User: The target is a bacterial adenine DNA glycosylase.

Target sequence: MSRLEQIVEPLLAWYEKNARDLPWRHGVTPYRVWISEIMLQQTRVEAVKGYFERFMQALPDVESLSSVEEKRLLKLWEGLGYYSRARNLKRAAALIMERYGGALPRSCDELLKLPGIGPYTAGAIASIAYGLAEPAVDGNVLRVLTRLEDDHSDIADAAVKRAAEKKLRAVIPQGRAGAFNSAMMELGATICGPNGPPECLCCPLRPLCIGYANGTAGDLPVKAAKKPRRIEERTVLVLTRDALLAVRRRPARGLLAGMWELPSVEGRLDDTKVIEAVRGFGLAPLRIAPLGDAKHIFTHVEWHMTGWRVTVEEPLEKEGLEWIDPRRLQSDYPLPSAFRAYLTLWEQL

Starting minibinder sequence: MAKKQKASKELREKLESIYDLVNSEKADLEIERENGKPKLFVEYKEDEDDDEYDNEIIDLDGVDEETLREIVKRLFNADEEETDEILR

Here is the predicted structure of the unmutated complex.
């Protein structure tokens, strides 16, 4: 009997005595497992409890979720954030009604085809609701497993998660798969925690834990060091004519998506390339002047900007440009603070 | 004259969830001021759908300056100088 096979009985015995009393653990259905697991993606358990209960009262089944008006669905989700999760729930519910007769499919492979359902969620539904011997590996489970095996692999590597799924699939107990997956997650959440020393003296798996025996459990899992922010060079163009200023909408995706901007291009352009860029907008530059440098900090990116004031011959509405009276910026065309440095010079006219 | 306070428990729990998303590179953040009032703009990364935006704005008005700086330092992994820049 392998070491991993030996964890099953002590883990399940511990879980039976120590499982938290959570709303989604009562009256288990595939639908309830699905909704609770989606809400728990990046939202703490205590916050989810109330949302889950209200959601189930309003939308008790797949049919009601498939037919709910999007405004109402997003209202029920208000405060949870990450609202694409809610939209994917409705899209998946529609597919379940269309293709599976209103019942979540009993197959991990078919579950994976649904919007918003990845390997963890598919495994959770399959095992907890349907009793199938499928792994459900989240961050808690991955932490427990790496500590059990004293595995110093970087858990940011997707191959490490796939290896964990393979190992757990080999030992998941038939007939108790849901309890096993829930117990692994519960152990990671309550005993083998992410912060500070794990509660190894209380752990039912301590006799089998190589990380405990080697004194390394608190150092696991290994995570890559935080990356420095990526630096992106940009050239900001303050295009003017006859007291008008050019603005445009940013793309629908990416940083500052859908907001207004001063037209900008990638790179730090010199005067010759600024002239070429303005001509690329279909405009004829008459005069250019440098405006200096500015920086704006996002969580993973820094914009290092250089600005140019460009007087153009004619304020043509090309390339999405709109020419506005700058006095309308705050009311009608609010710009992100990233462009503040370049607006100050204009406002001083 | 509104009294500014530490972050509520509800706000702190929300911010912890956002912190986890930032660390997994599933969200990007920025601080904006609207009429001098700080707001946290959250852009969630989502599966492909070119017609949809998944954004959230969290009001930070009412949080005292010390707490606001702690929030920014943590969420942006920022030092004091960077925090000054972000909150400027």
């Amino acid at each position: 009997m392998s070491r991993l096979e030996q964890i099953v009985e002590p883990l399940l015995a511990w879980y039976e005595k120590n499982a938290r009393d959570l709303p989604w653990r009562h009256g288990v259905t595939p639908y309830r497992v699905w909704i609770s697991e989606i809400m728990l993606q990046q939202t703490r358990v205590e916050a989810v409890k109330g949302y889950f209960e209200r959601f189930m009262q309003a939308l008790p089944d797949v049919e009601s979720l498939s037919s709910v008006e999007e405004k109402r669905l997003l209202k029920l989700w208000e405060g949870l954030g990450y609202y694409s999760r809610a939209r994917n729930l409705k899209r998946a519910a529609a597919l379940i009604m269309e293709r599976y007769g209103g019942a979540l499919p009993r197959s991990c492979d078919e579950l994976l085809k649904l919007p918003g359902i990845g390997p963890y969620t598919a495994g959770a539904i399959a095992s907890i609701a349907y009793g199938l011997a499928e792994p459900a590996v989240d961050g808690n489970v991955l932490r427990v497993l790496t500590r059990l095996e004293d595995d110093h692999s970087d858990i940011a590597d997707a191959a490490v998660k796939r290896a964990a799924e393979k190992k757990l699939r080999a030992v998941i107990p038939q007939g108790r798969a849901g309890a096993f997956n829930s117990a692994m997650m519960e152990l990671g959440a309550t005993i083998c925690g992410p912060n500070g020393p794990p509660e190894c003296l209380c752990c039912p798996l301590r006799p089998l834990c190589i990380g405990y025996a080697n004194g390394t459990a608190g150092d696991l899992p290994v995570k890559a060091a935080k990356k420095p922010r990526r630096i992106e060079e940009r050239t900001v163009l303050v295009l003017t004519r006859d007291a008008l200023l050019a603005v445009r909408r940013r793309p629908a995706r990416g940083l500052l998506a859908g907001m207004w901007e001063l037209p900008s291009v990638e790179g730090r352009l010199d005067d010759t390339k600024v002239i070429e860029a303005v001509r690329g907008f279909g405009l004829a530059p008459l005069r250019i002047a440098p405006l200096g440098d500015a920086k704006h900090i996002f969580t993973h990116v820094e914009w290092h900007m250089t600005g140019w004031r460009v007087t153009v011959e004619e304020p043509l509405e090309k390339e999405g440009l709109e020419w506005i009276d700058p006095r309308r910026l705050q009311s009608d065309y609010p710009l992100p603070s990233a462009f503040r440095a370049y607006l100050t010079l204009w406002e001083q006219l | 004259m509104a009294k500014k306070q530490k972050a509520s428990k509800e706000l702190r729990e929300k911010l912890e969830s956002i912190y986890d998303l930032v660390n997994s590179e599933k969200a990007d953040l920025e601080i904006e001021r609207e009429n001098g009032k700080p707001k946290l703009f959250v852009e969630y990364k989502e599966d492909e759908d070119d017609d949809e935006y998944d954004n959230e704005i969290i009001d930070l008005d009412g949080v005292d300056e010390e707490t606001l700086r702690e929030i920014v330092k943590r969420l942006f992994n920022a030092d004091e100088e960077e925090t000054d820049e972000i909150l400027r």

All structures and binding outcomes here are computed predictions, with no measurements behind them.

The first step makes E43L and E48D in the binder. E43 hydrogen-bonds to the backbone of target G254, while E48 has no lasting contact. Do they improve recognition?

Advisor: No, predicted recognition is about the same, so the starting design stays. L43 only grazes target G254 and L255, D48 stays free, and binder L21 loses its packing on target Y82. The E43 hydrogen bond appears dispensable here.

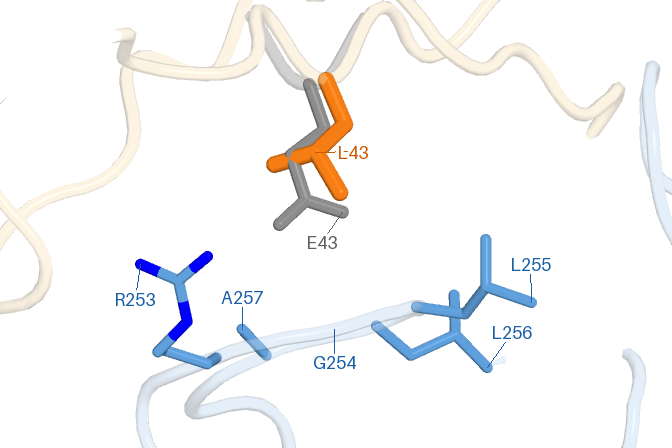
E43L beside target residues R253 to A257, with the old side chain gray, the new one orange and the target's residues blue. The close-ups each come from a single predicted structure, whose polar contacts are dashed; the text goes by what most predictions agree on, which may be fewer bonds.

User: Next are I31V and E52Y. Strand residue I31 brushes target S337, and loop residue E52 brushes target R87. Does the pair improve or spoil binding?

Advisor: It seems to do neither in the predictions, and is dropped. V31 still brushes S337. Y52 packs against target R87 and binder Y53 against target R253, but binder S17 loses its hydrogen bond to target Q42, perhaps offsetting those gains.

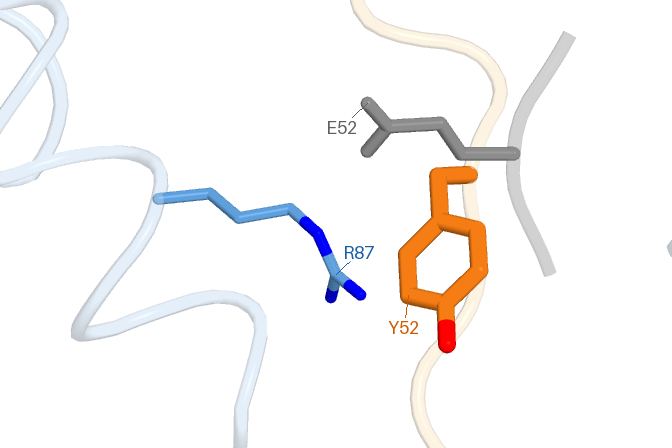
E52Y with target R87.

User: Should E32W with Y44F be avoided? On the binder's first strand, E32 lies against target P336 and S337 and hydrogen-bonds to the latter. On the second, Y44 rests on target G81 and Y82.

Advisor: Yes, predicted binding drops. No reliable bound arrangement emerges, so the new contacts are unknown. Bulky tryptophan probably cannot replace glutamate as a hydrogen-bond acceptor, though Y44F may share the blame.

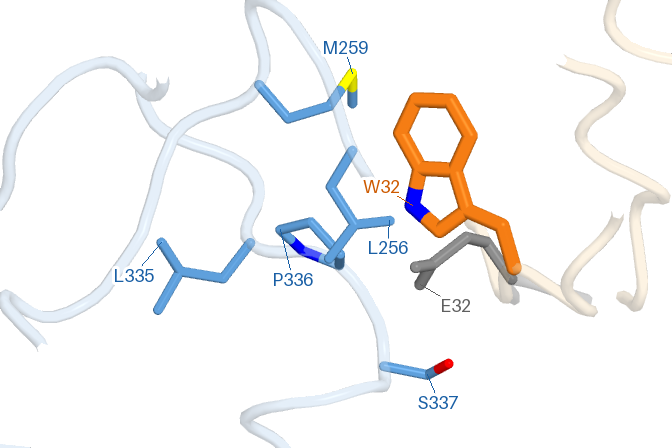
E32W with target L256, M259, P336 and S337.

User: Does E48D alone, at that contact-free loop position, improve recognition?

Advisor: No, modelled recognition is essentially unaffected. D48 hydrogen-bonds to target N88, binder E30 bonds to target S337, and binder D50 forms a salt bridge with target R91. Such polar contacts may only just repay the cost of displacing water.

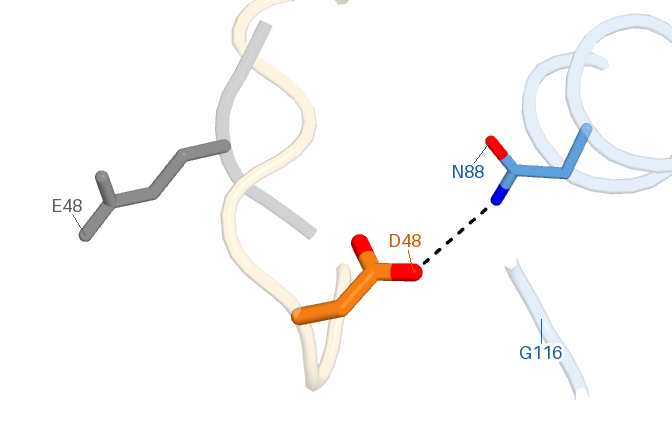
E48D with target N88 and G116, the old binder overlaid on the new pose.

User: Do D50E, L75V and E82Q help or harm binding? D50 has no stable partner, and helix residue L75 grazes target T299. E82, on the third helix, pairs with target R229 and packs against target I297, near the like charge of target E302.

Advisor: They are predicted to harm it badly, and the binder can no longer be placed with confidence. Neutral glutamine would give up the salt bridge, and the smaller valine might loosen the binder's fold, but these effects cannot be separated.

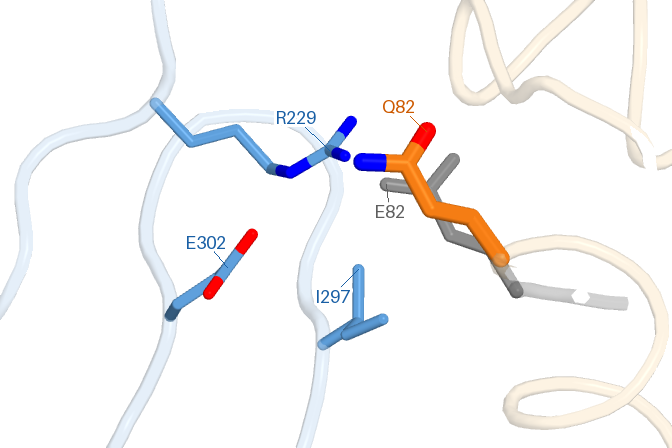
E82Q with target R229, I297 and E302.

User: Should I avoid E32R, F41L and N55L together? E32 hydrogen-bonds to target S337, second-strand F41 leans on target M259, and third-strand N55 touches nothing consistently.

Advisor: Yes, computed binding falls, with no dependable pose to inspect. Arginine, like tryptophan, is large and a poor acceptor, which again suggests that position 32 suits glutamate. The two leucines could also contribute.

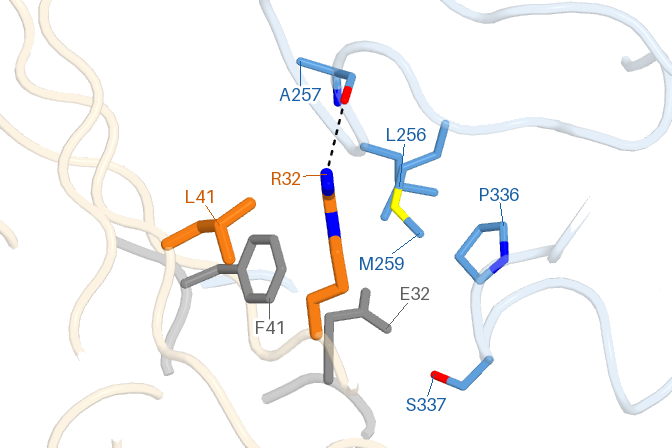
E32R and F41L with target L256, M259, P336 and S337.

User: Do S17N, E30D and Y53P confer better recognition? First-helix S17 bonds to the backbone of target Q42. First-strand E30 packs against target L256 and F298 and bonds to target H296. Loop residue Y53 has no steady partner.

Advisor: No, predicted recognition hardly moves, and the start remains the best design so far. N17 now rests on target T43, D30 keeps H296 and F298 but loses L256, and P53 is free. A shorter acid seems tolerated at position 30.

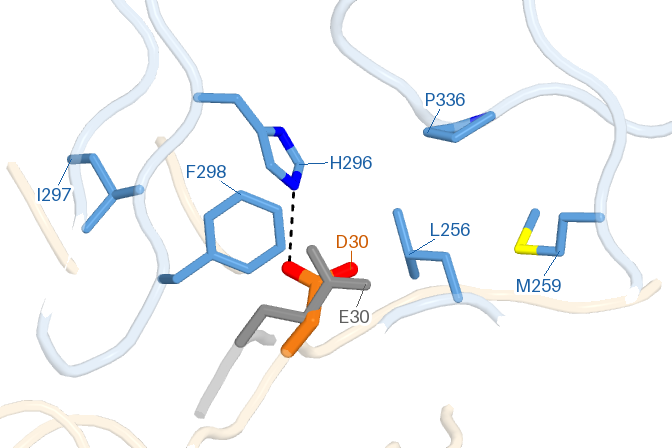
E30D with target L256, H296 and F298.

User: Do I31F, R33F, F41H and D50P tend to improve or spoil binding? I31 grazes target S337 and F41 sits on target M259, while R33 and D50 lack lasting contacts.

Advisor: They tend to improve predicted binding, and all four are carried forward. F31 skims target H296 and S337, F33 skims target R340, H41 stays on M259, and P50 is free. Binder S17 loses its bond to target Q42, and binder D54 loses its packing on target S84 and its salt bridge to target R87. These contacts do not explain the gain.

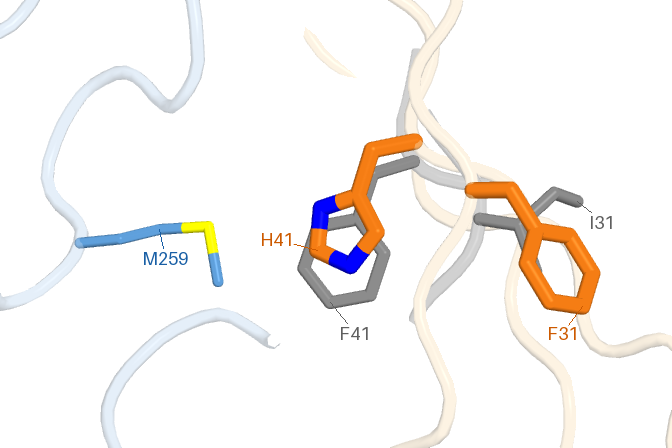
F41H and I31F with target M259.

User: Should E30S be avoided? E30 still lies against target L256 and F298 and bonds to target H296.

Advisor: No, it boosts predicted binding and joins the best design so far. S30 keeps the packing without the hydrogen bond. Binder D28 now packs against target L255, and binder E32 shifts its packing from target S337 to L256. A small, uncharged residue may help this acidic strand settle against the leucines. That would fit the lack of gain with aspartate, though E30D came with other mutations.

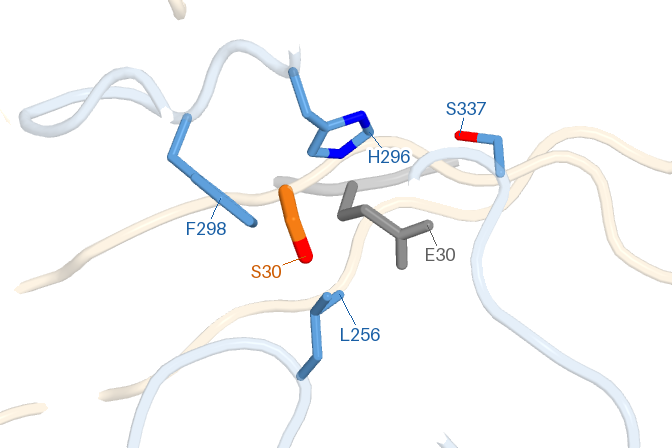
E30S with target L256, H296, F298 and S337.

User: Do L29K, N55H, E56K and E82A improve recognition? First-strand L29 holds target T299 through packing and backbone hydrogen bonds. N55 brushes target A252, G254 and A257, E56 brushes target G81, and E82 engages target R229 and I297.

Advisor: No, predicted recognition is far worse, and no trustworthy pose results. Alanine cannot form the salt bridge, and lysine puts a charge where leucine packed. Either could matter, as could the other two mutations.

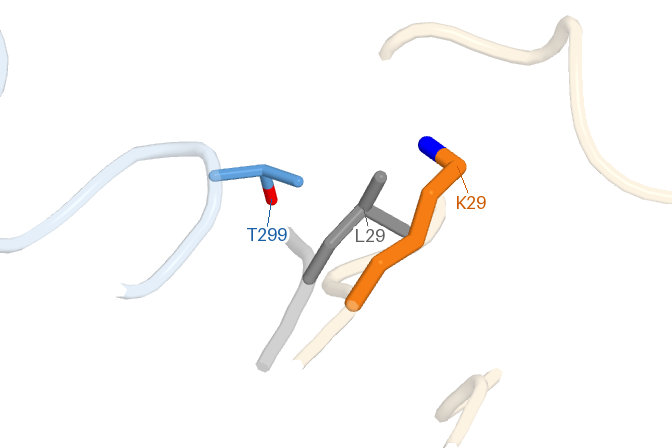
L29K with target T299.

User: Is binding helped or spoiled by N23Q, E25G, F31I and Y53P? Loop residue E25 forms a salt bridge with target K227. The rest make glancing contacts: N23 with target K223, F31 with target H296 and S337, and Y53 with target R87 and R253.

Advisor: Neither, by the predictions, so they are not kept. Q23 is free, G25 grazes target H300, I31 keeps the same light contacts, and P53 grazes target A252. Binder D28 gains a bond to the backbone of target H300, while binder E82 loses its packing on target I297. Neither the K227 bridge nor the ring at position 31 looks essential.

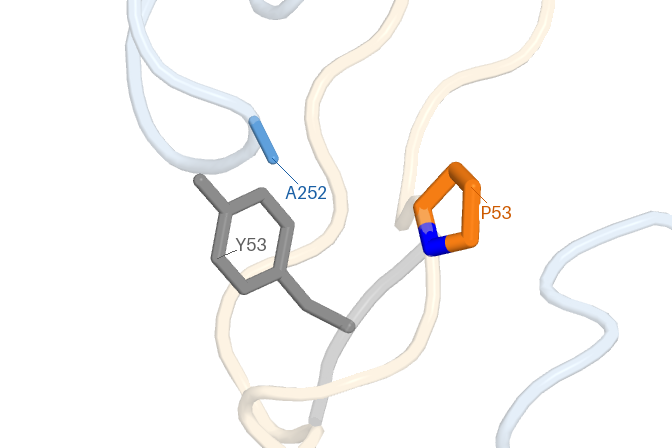
Y53P with target A252, the old binder overlaid on the new pose.

User: Is V22L one to avoid? V22, on the first helix, packs against target T299, and its backbone bonds to target H300.

Advisor: Yes, expected binding drops. L22 still meets T299, but the backbone bond is gone. The longer side chain probably nudges the helix away from this target loop.

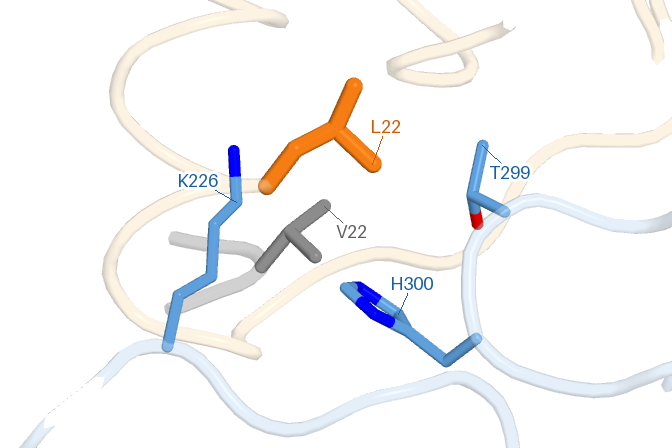
V22L with target K226, T299 and H300.

User: Do N23Q and E34I give better recognition? N23 lightly touches target K223, and first-strand E34 just reaches target M259.

Advisor: Yes, predicted recognition improves, and both are kept. Q23 has no stable contact, while I34 packs against target M259 and P334. Binder E32 gains a bond to the backbone of target A338, and the backbone of binder F33 bonds to target S337. E34I is the likelier cause, since a nonpolar side chain suits methionine and proline, but it is not tested alone.

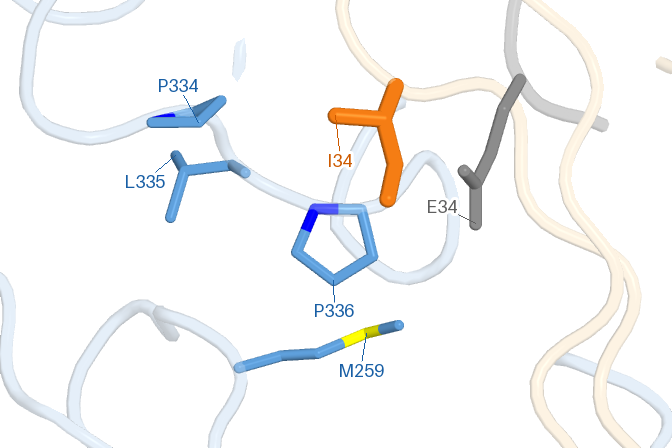
E34I with target M259, P334, L335 and P336.

User: Do K14Q, E25D, L29F and E82D improve or spoil binding? First-helix K14 bonds to the backbone of target G79. E25 engages target K227 and H300, L29 holds target T299, and E82 meets target R229 and I297.

Advisor: They spoil it severely in the predictions. Q14 loses contact, and D25 loses the salt bridge and only grazes H300. F29 and D82 keep their predecessors' contacts, and binder D28 gains a bond to target T299. Since losing the K227 bridge was tolerated earlier, the contacts hardly account for so large a fall.

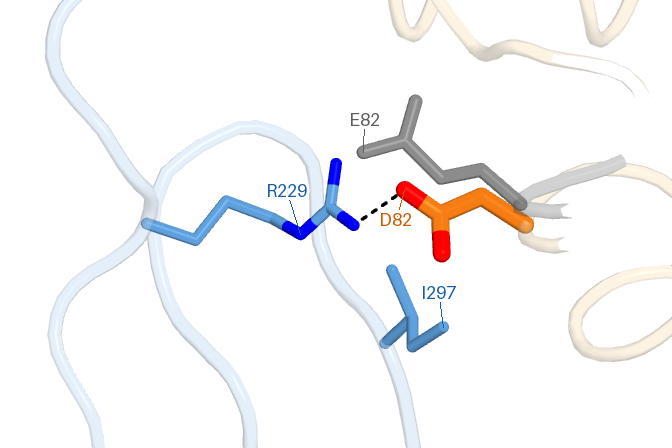
E82D with target R229 and I297, the old binder overlaid on the new pose.

User: Should D20E, E48D and Y53E be avoided? In the best design so far, first-helix D20 forms a salt bridge with target R44, E48 hydrogen-bonds to target G118 and T121, and Y53 lies against target R253.

Advisor: No, they boost predicted binding and are kept. E20 merely grazes target G139, D48 is free, and E53 packs against target A252. Target R253 gains a salt bridge with binder E43 and a bond to the backbone of binder D49, while binder D47 settles on target S84. A loop rearrangement around R253 may be responsible. E48D alone was neutral earlier, and no single mutation can be credited.

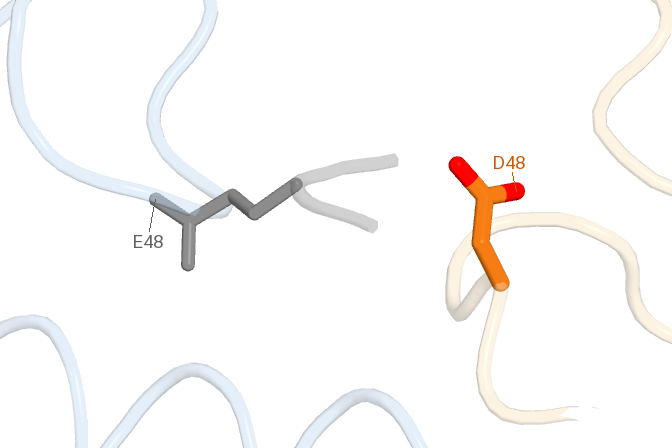
E48D, with the old binder overlaid on the new pose and no target residue near enough to draw.

User: Which design is best overall?

Advisor: The one just reached, which is predicted to bind far better than the start, with a confidently modelled interface. It carries D20E, N23Q, E30S, I31F, R33F, E34I, F41H, E48D, D50P and Y53E.

Final sequence: MAKKQKASKELREKLESIYELVQSEKADLSFEFINGKPKLHVEYKEDDDPDEEDNEIIDLDGVDEETLREIVKRLFNADEEETDEILR

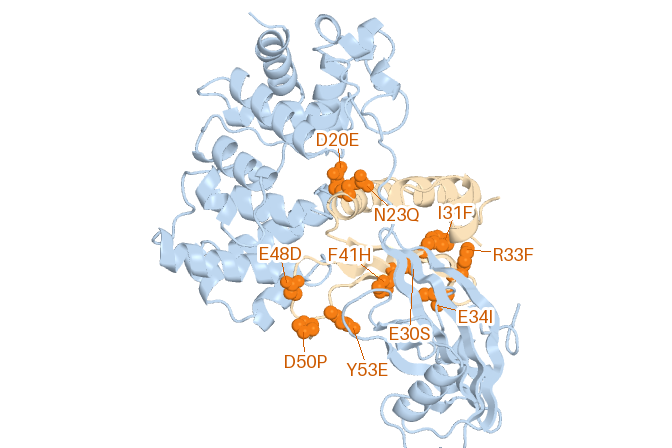
The final complex, with the target pale blue, the binder pale orange and side chains that differ from the start as orange spheres.

User: What does this target want from a binder?

Advisor: The predictions favor a first strand whose backbone bonds to target T299 through binder L29 and to target S337 through binder F33. Along it they favor small, uncharged serine at 30, the only gain traced to a single mutation. They also appear to favor a hydrogen-bond acceptor like glutamate at 32, and a nonpolar residue at 34 against target M259, where binder H41 also packs.

Around that strand, they favor compact valine at binder position 22 against target T299, and binder glutamates at 82 and 43 facing target R229 and R253. Nonpolar packing completes the modelled interface: binder F76 on target F298, binder I86 on target I297, and binder L21 and Y44 on target Y82.

The predictions argue against leucine at binder position 22. They also caution against tryptophan or arginine at 32 and against replacing binder L29 or E82, although those mutations appear only in combinations. Extra polar contacts from the binder's loops do not reliably improve predicted binding.